Q: The target is the bacterial damage-inducible protein DinB.

Target sequence: MALGTALAGELNHEAAGTRKLLSRIPEDKLDWKPHDKSMPLGRLACHVAELPQWVKLILEQDAFNMVPGAFNRLKAATTEELLQQFDERIQEAADMLSETADERFQTKWSFVKNGVAAYELPRKIAVRQMVMNHIVHHRAQLTVYLRLLNVPVPGLYGPSADEQ

Starting binder: GIRTLTVTDDNGNETTVEYRDKPPEGLKYVTYSAKIEDEDADDDDPDRYAVLTVNYDDDGNITAIEVEFVEEDWNEADILQ

Folding the sequences together gives this model.
Amino acid sequence: MALGTALAGELNHEAAGTRKLLSRIPEDKLDWKPHDKSMPLGRLACHVAELPQWVKLILEQDAFNMVPGAFNRLKAATTEELLQQFDERIQEAADMLSETADERFQTKWSFVKNGVAAYELPRKIAVRQMVMNHIVHHRAQLTVYLRLLNVPVPGLYGPSADEQ
Amino acid sequence: GIRTLTVTDDNGNETTVEYRDKPPEGLKYVTYSAKIEDEDADDDDPDRYAVLTVNYDDDGNITAIEVEFVEEDWNEADILQ
Repeated sequence: MALGTALAGELNHEAAGTRKLLSRIPEDKLDWKPHDKSMPLGRLACHVAELPQWVKLILEQDAFNMVPGAFNRLKAATTEELLQQFDERIQEAADMLSETADERFQTKWSFVKNGVAAYELPRKIAVRQMVMNHIVHHRAQLTVYLRLLNVPVPGLYGPSADEQ
Repeated sequence: GIRTLTVTDDNGNETTVEYRDKPPEGLKYVTYSAKIEDEDADDDDPDRYAVLTVNYDDDGNITAIEVEFVEEDWNEADILQ
């Protein structure tokens, strides 16, 4: 199986679970945060939903230059807006992954800040870290946010306490 | 080394953008930015930035500099976390 086909399949599979969490976000609690140094709920939800955008930024260019306008921040005031924008980003990312040859994934991609390559990674590793693992990392935080807000948490890899 | 370019936006506000005369190895362009201060802007207005795209040839010499102006509420930490 081509690596891009496998990654697109994984992304689509994980998107279903992620979408369930995003659908549970209480629209009247977007400013709530568990700690002064934590993201507000609304920002964290949008952050999870925007991460698939990294696929394009990794596959289409040799470097990401960390400057204003380089990253399309997802903004949503309603659950409907959040889910629509998430679905669009997932579809674009999955299509790009599935259309990318294995050789592209082996090549170097650079993260550049102030004209300096802060780090460089094979594209396959950049996709793994900045998209696949990153979504799982932050959506795990979302499950804790929902629990603290007394919102039922859906099962992801098995039932939750709210689904037994 | 570091070089500078002073630019003026459509509102007449100036900023100076620092950029490098050589790119990281293997890159054909690098993008740099600087905030444009506007004393008349209020806290609710988005920030404005000058964004330079510096193009390099195979020897690492500058071949072109392109300038654009961008409005954005920019927070690097929110993108990278």

A: Every structure and binding outcome here comes from computation, not measurement.

Q: In the first trial, does the binder replacement Y49W leave binding intact?

A: Yes, predicted binding is essentially untouched. Either ring rests against target P68 from the binder's fourth strand, so the larger one adds nothing evident. The starting design remains the current lead.

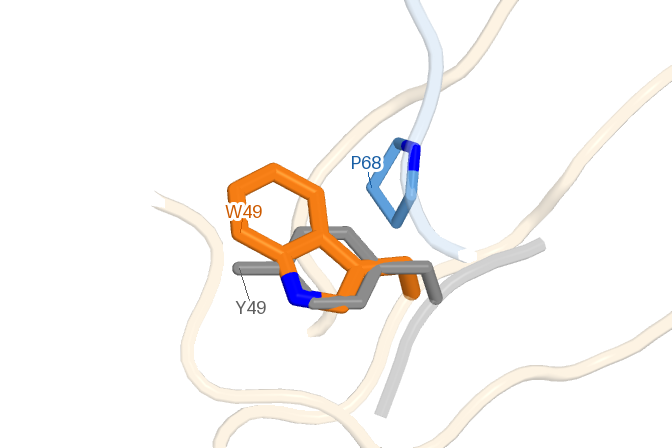
Y49W beside target P68, with the old side chain gray, the new one orange and target residues blue. Here and below, any dashes link polar atoms that lie close in one sampled model; only those that persist from model to model count as bonds in the text.

Q: Would R20I be a step backward for this binder?

A: Yes, modelled binding worsens, so R20 stays. Both residues touch target G115 from the binder's second strand, but isoleucine's hydrocarbon side chain cannot make arginine's hydrogen bond to the backbone of target N114. That loss may contribute.

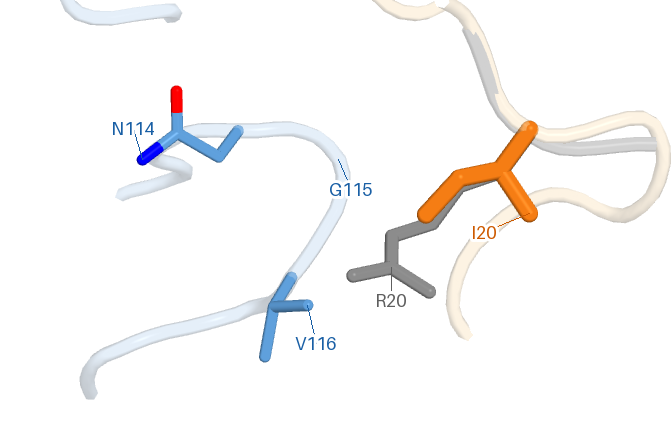
R20I with target N114, G115 and V116.

Q: Tell me plainly whether D78E helps or harms binding.

A: Neither, really, in the prediction. In the binder's helix, D78 forms a salt bridge with target R73 and a backbone hydrogen bond to target H47. The longer glutamate pairs with both R43 and R73 of the target but loses the hydrogen bond, perhaps an even trade. D78 stays.

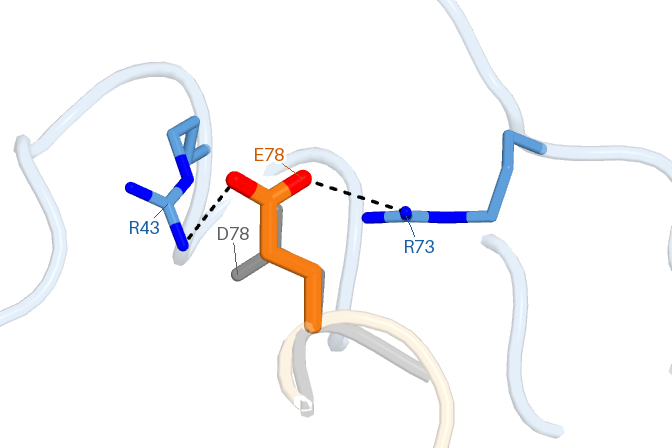
D78E with target R43 and R73.

Q: Would ordering Y29K give me a better binder than I have now?

A: No, it is expected to bind worse and is dropped. Y29, on the binder's third strand, hydrogen-bonds to target Q61, whereas lysine only grazes target N65. Binder R20, S33 and Q81 also lose contacts with target N114, P68 and M39 respectively, so the damage may be spread out.

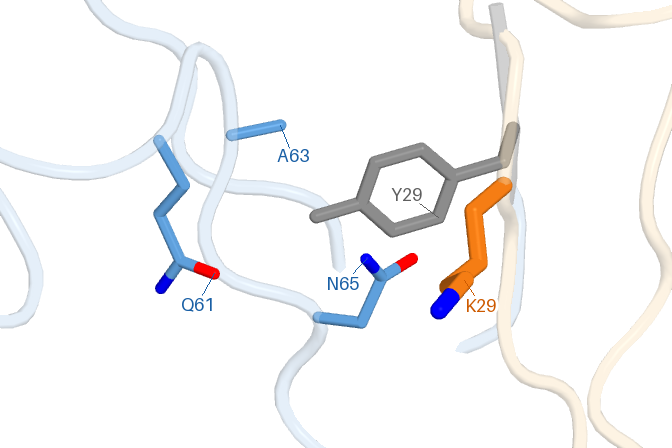
Y29K with target Q61, A63 and N65.

Q: Does S33T leave binding intact?

A: No, it impairs predicted binding, and S33 is retained. Both residues lie against target V67 and P68 from the third strand, but binder R20 loses its hydrogen bond to target N114. Threonine's extra methyl group may nudge the fit, though the local contacts show no cause.

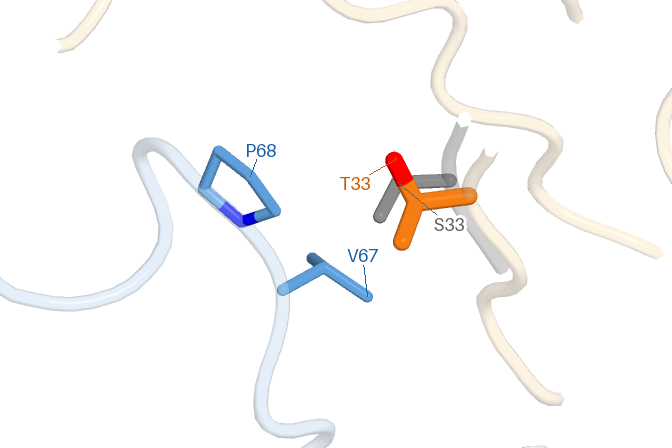
S33T with target V67 and P68.

Q: Would S33A be a step backward?

A: No, more like standing still, by the prediction. Alanine also meets target V67 and P68, suggesting that small size matters more here than the serine hydroxyl. The current lead is unchanged.

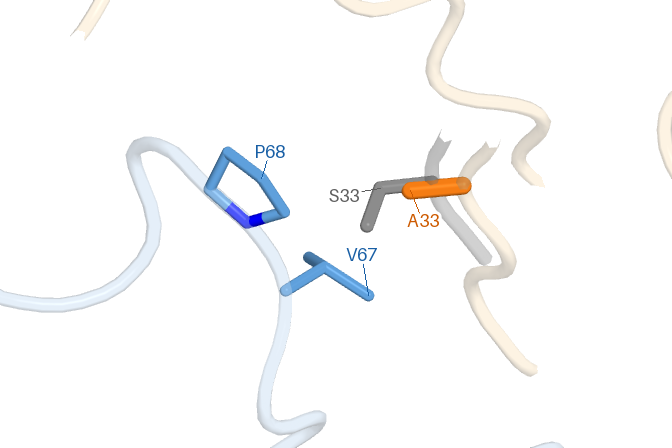
S33A with target V67 and P68.

Q: Plainly, does Y32F help or harm?

A: Neither, as modelled. Both rings sit against target N114 and G115 from the third strand, so the hydroxyl seems dispensable. Binder V30 gains contact with target G115, without evident benefit. Y32 stays.

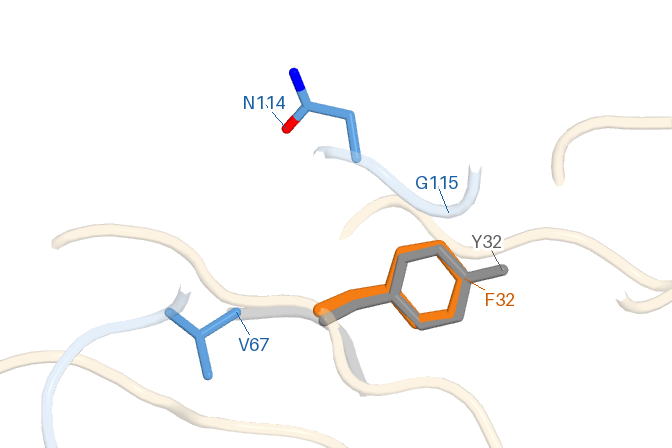
Y32F with target V67, N114 and G115.

Q: Would ordering T31Q give me a better binder?

A: Yes, a better predicted binder, and it becomes the current lead. This third-strand position keeps its backbone hydrogen bond to target N65 and its contacts with target N65 and V67. What is new is that binder V51, on the fourth strand, meets target V67. Replacing the branched threonine may let these nonpolar surfaces settle together.

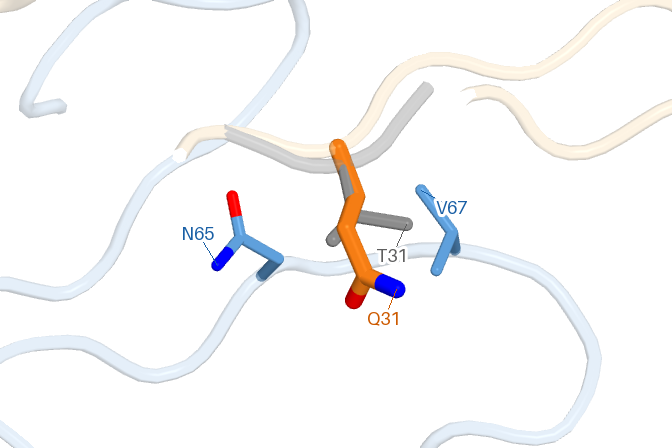
T31Q with target N65 and V67.

Q: Does adding W74F leave binding intact?

A: Yes, and it improves it in the prediction, so the current lead now carries T31Q and W74F. From a binder loop, phenylalanine covers target M66, V67 and P68 as tryptophan does. Binder V51 gains contact with target P68, while binder I79 parts from target W54. The smaller ring may fit this hydrophobic patch more comfortably.

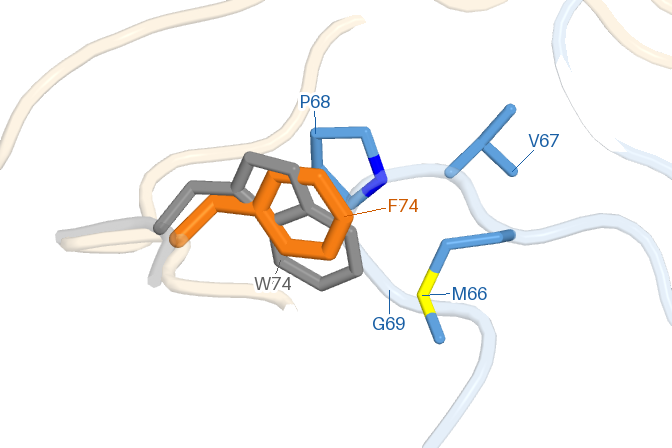
W74F with target M66, V67, P68 and G69.

Q: Would L80I set the binder back?

A: No, computed binding stands about still. L80, in the binder's helix, touches target M66 and F111, while isoleucine reaches only F111. That particular M66 contact appears expendable, but L80 stays.

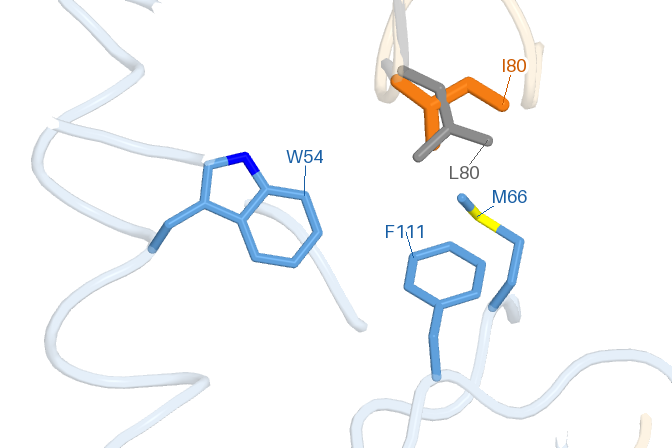
L80I with target W54, M66 and F111.

Q: Tell me whether K22R helps or harms.

A: Neither, according to the prediction. This binder loop position keeps its positive charge and has no lasting contact with the target either way. K22 is kept.

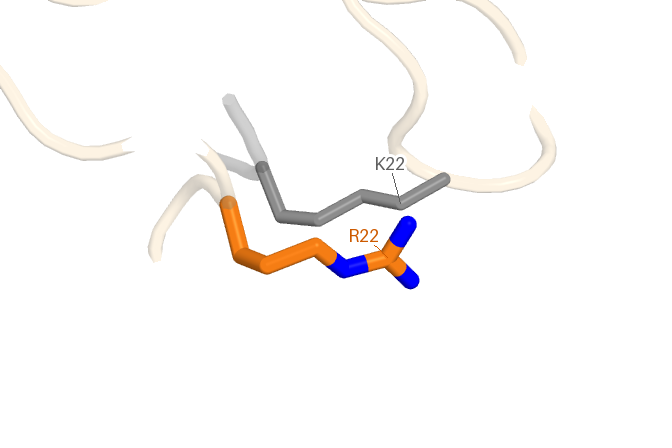
K22R, with no target residue close enough to be drawn.

Q: Would I get a better binder by ordering P24T?

A: No, an equivalent one is expected, so P24 stays. In this binder loop, proline leans on target G115 and V116. Threonine instead hydrogen-bonds to the G115 backbone and touches target A117. Binder R20 loses its hydrogen bond to target N114, so gains and losses may cancel.

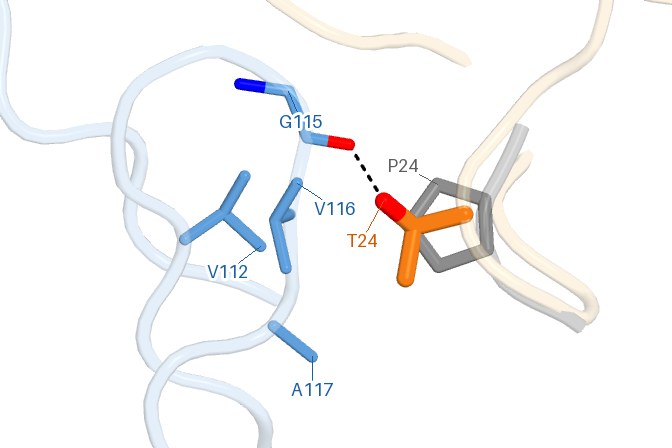
P24T with target V112, G115, V116 and A117.

Q: Does F74N leave binding intact?

A: No, it impairs modelled binding, and F74 remains. The small, polar asparagine makes no stable target contact, abandoning M66, V67 and P68. Binder V51, E72 and E76 also lose contacts with target P68, G69 and M66 respectively, although binder E72 now touches target P68 and binder I79 reaches target F64. Losing the ring's hydrophobic cover is the likely cause.

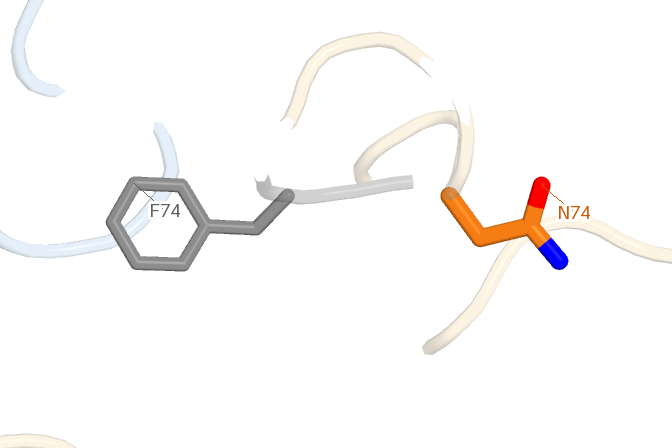
F74N, with the old binder laid onto the new pose and no target residue close enough to be drawn.

Q: Would V30S be a step backward?

A: No, the prediction stays about level. On the third strand, valine only brushes target N65, V112 and G115, whereas serine's hydroxyl allows a hydrogen bond to N65. Meanwhile, binder Y29 switches its hydrogen bond from target Q61 to the backbone of target A63. The replacement is not carried forward.

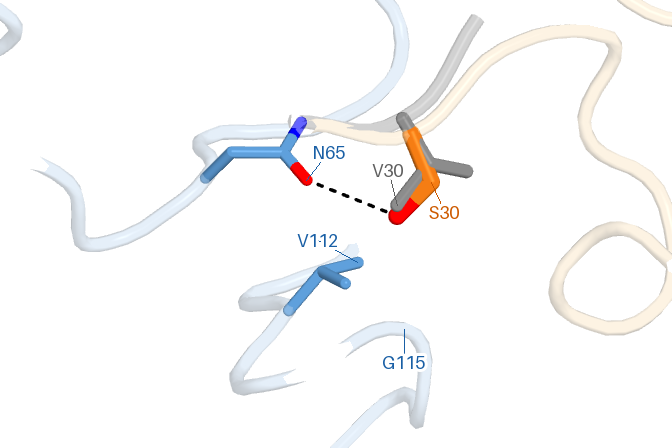
V30S with target N65, V112 and G115.

Q: In plain terms, does Q31A help or harm?

A: Neither, really: predicted binding is similar, and Q31 stays. Alanine preserves the backbone hydrogen bond to target N65 and the contacts with target N65 and V67. This suggests that the earlier gain owes more to removing threonine than to adding glutamine's amide.

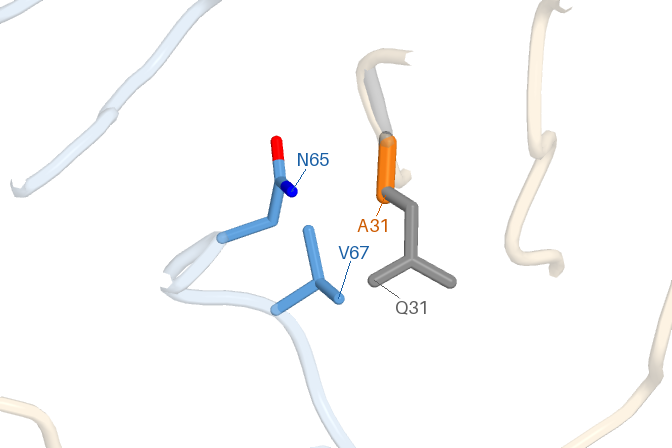
Q31A with target N65 and V67.

Q: Would ordering E76K give me a better binder than the current lead?

A: No, a worse one by the prediction, so E76 stays. From the binder's helix, glutamate lies against target M66 and K113 and forms a salt bridge with the latter. Lysine holds no consistent contact, plausibly because K113 repels its positive charge. Target P68 also loses binder V51 and gains binder E72 as a neighbor.

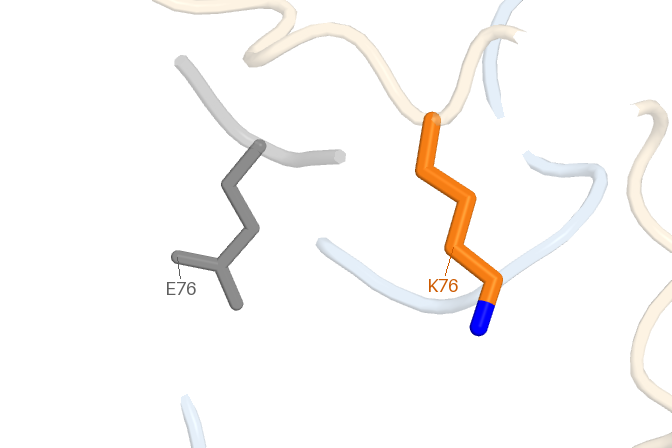
E76K, with the old binder laid onto the new pose and no target residue close enough to be drawn.

Q: Which design is best overall?

A: The one carrying T31Q and W74F. It is predicted to bind far better than the start, and its interface is modelled with confidence.

Final binder: GIRTLTVTDDNGNETTVEYRDKPPEGLKYVQYSAKIEDEDADDDDPDRYAVLTVNYDDDGNITAIEVEFVEEDFNEADILQ

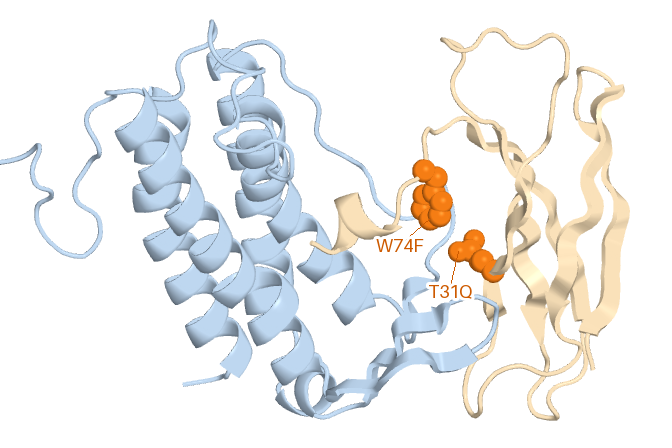
The final complex, with the target pale blue, the binder pale orange and the changed side chains, Q31 and F74, as orange spheres.

Q: What does this target want from a binder?

A: The predictions favor hydrophobic cover over target M66, V67 and P68. At binder position 74, phenylalanine does better than tryptophan or asparagine, with binder V51 sharing the patch. Binder position 31 bonds to target N65 through its backbone and takes glutamine or alanine, while position 33 suits a small serine or alanine. Threonine is less favored at both.

Around that patch, the predictions favor keeping binder R20 by the backbone of target N114, binder Y29 by target Q61, and acidic binder E76 opposite target K113. Binder I79 and L80 supply nonpolar contacts with target M66, F71 and F111, and the backbone of binder Q81 bonds to target H47, H134 and H138, though positions 79 and 81 are untested. The replacements tried at binder positions 22, 24, 30, 32, 49, 78 and 80 make little difference. The other choices to avoid are isoleucine at 20, lysine at 29 or 76, and asparagine in place of the ring at 74.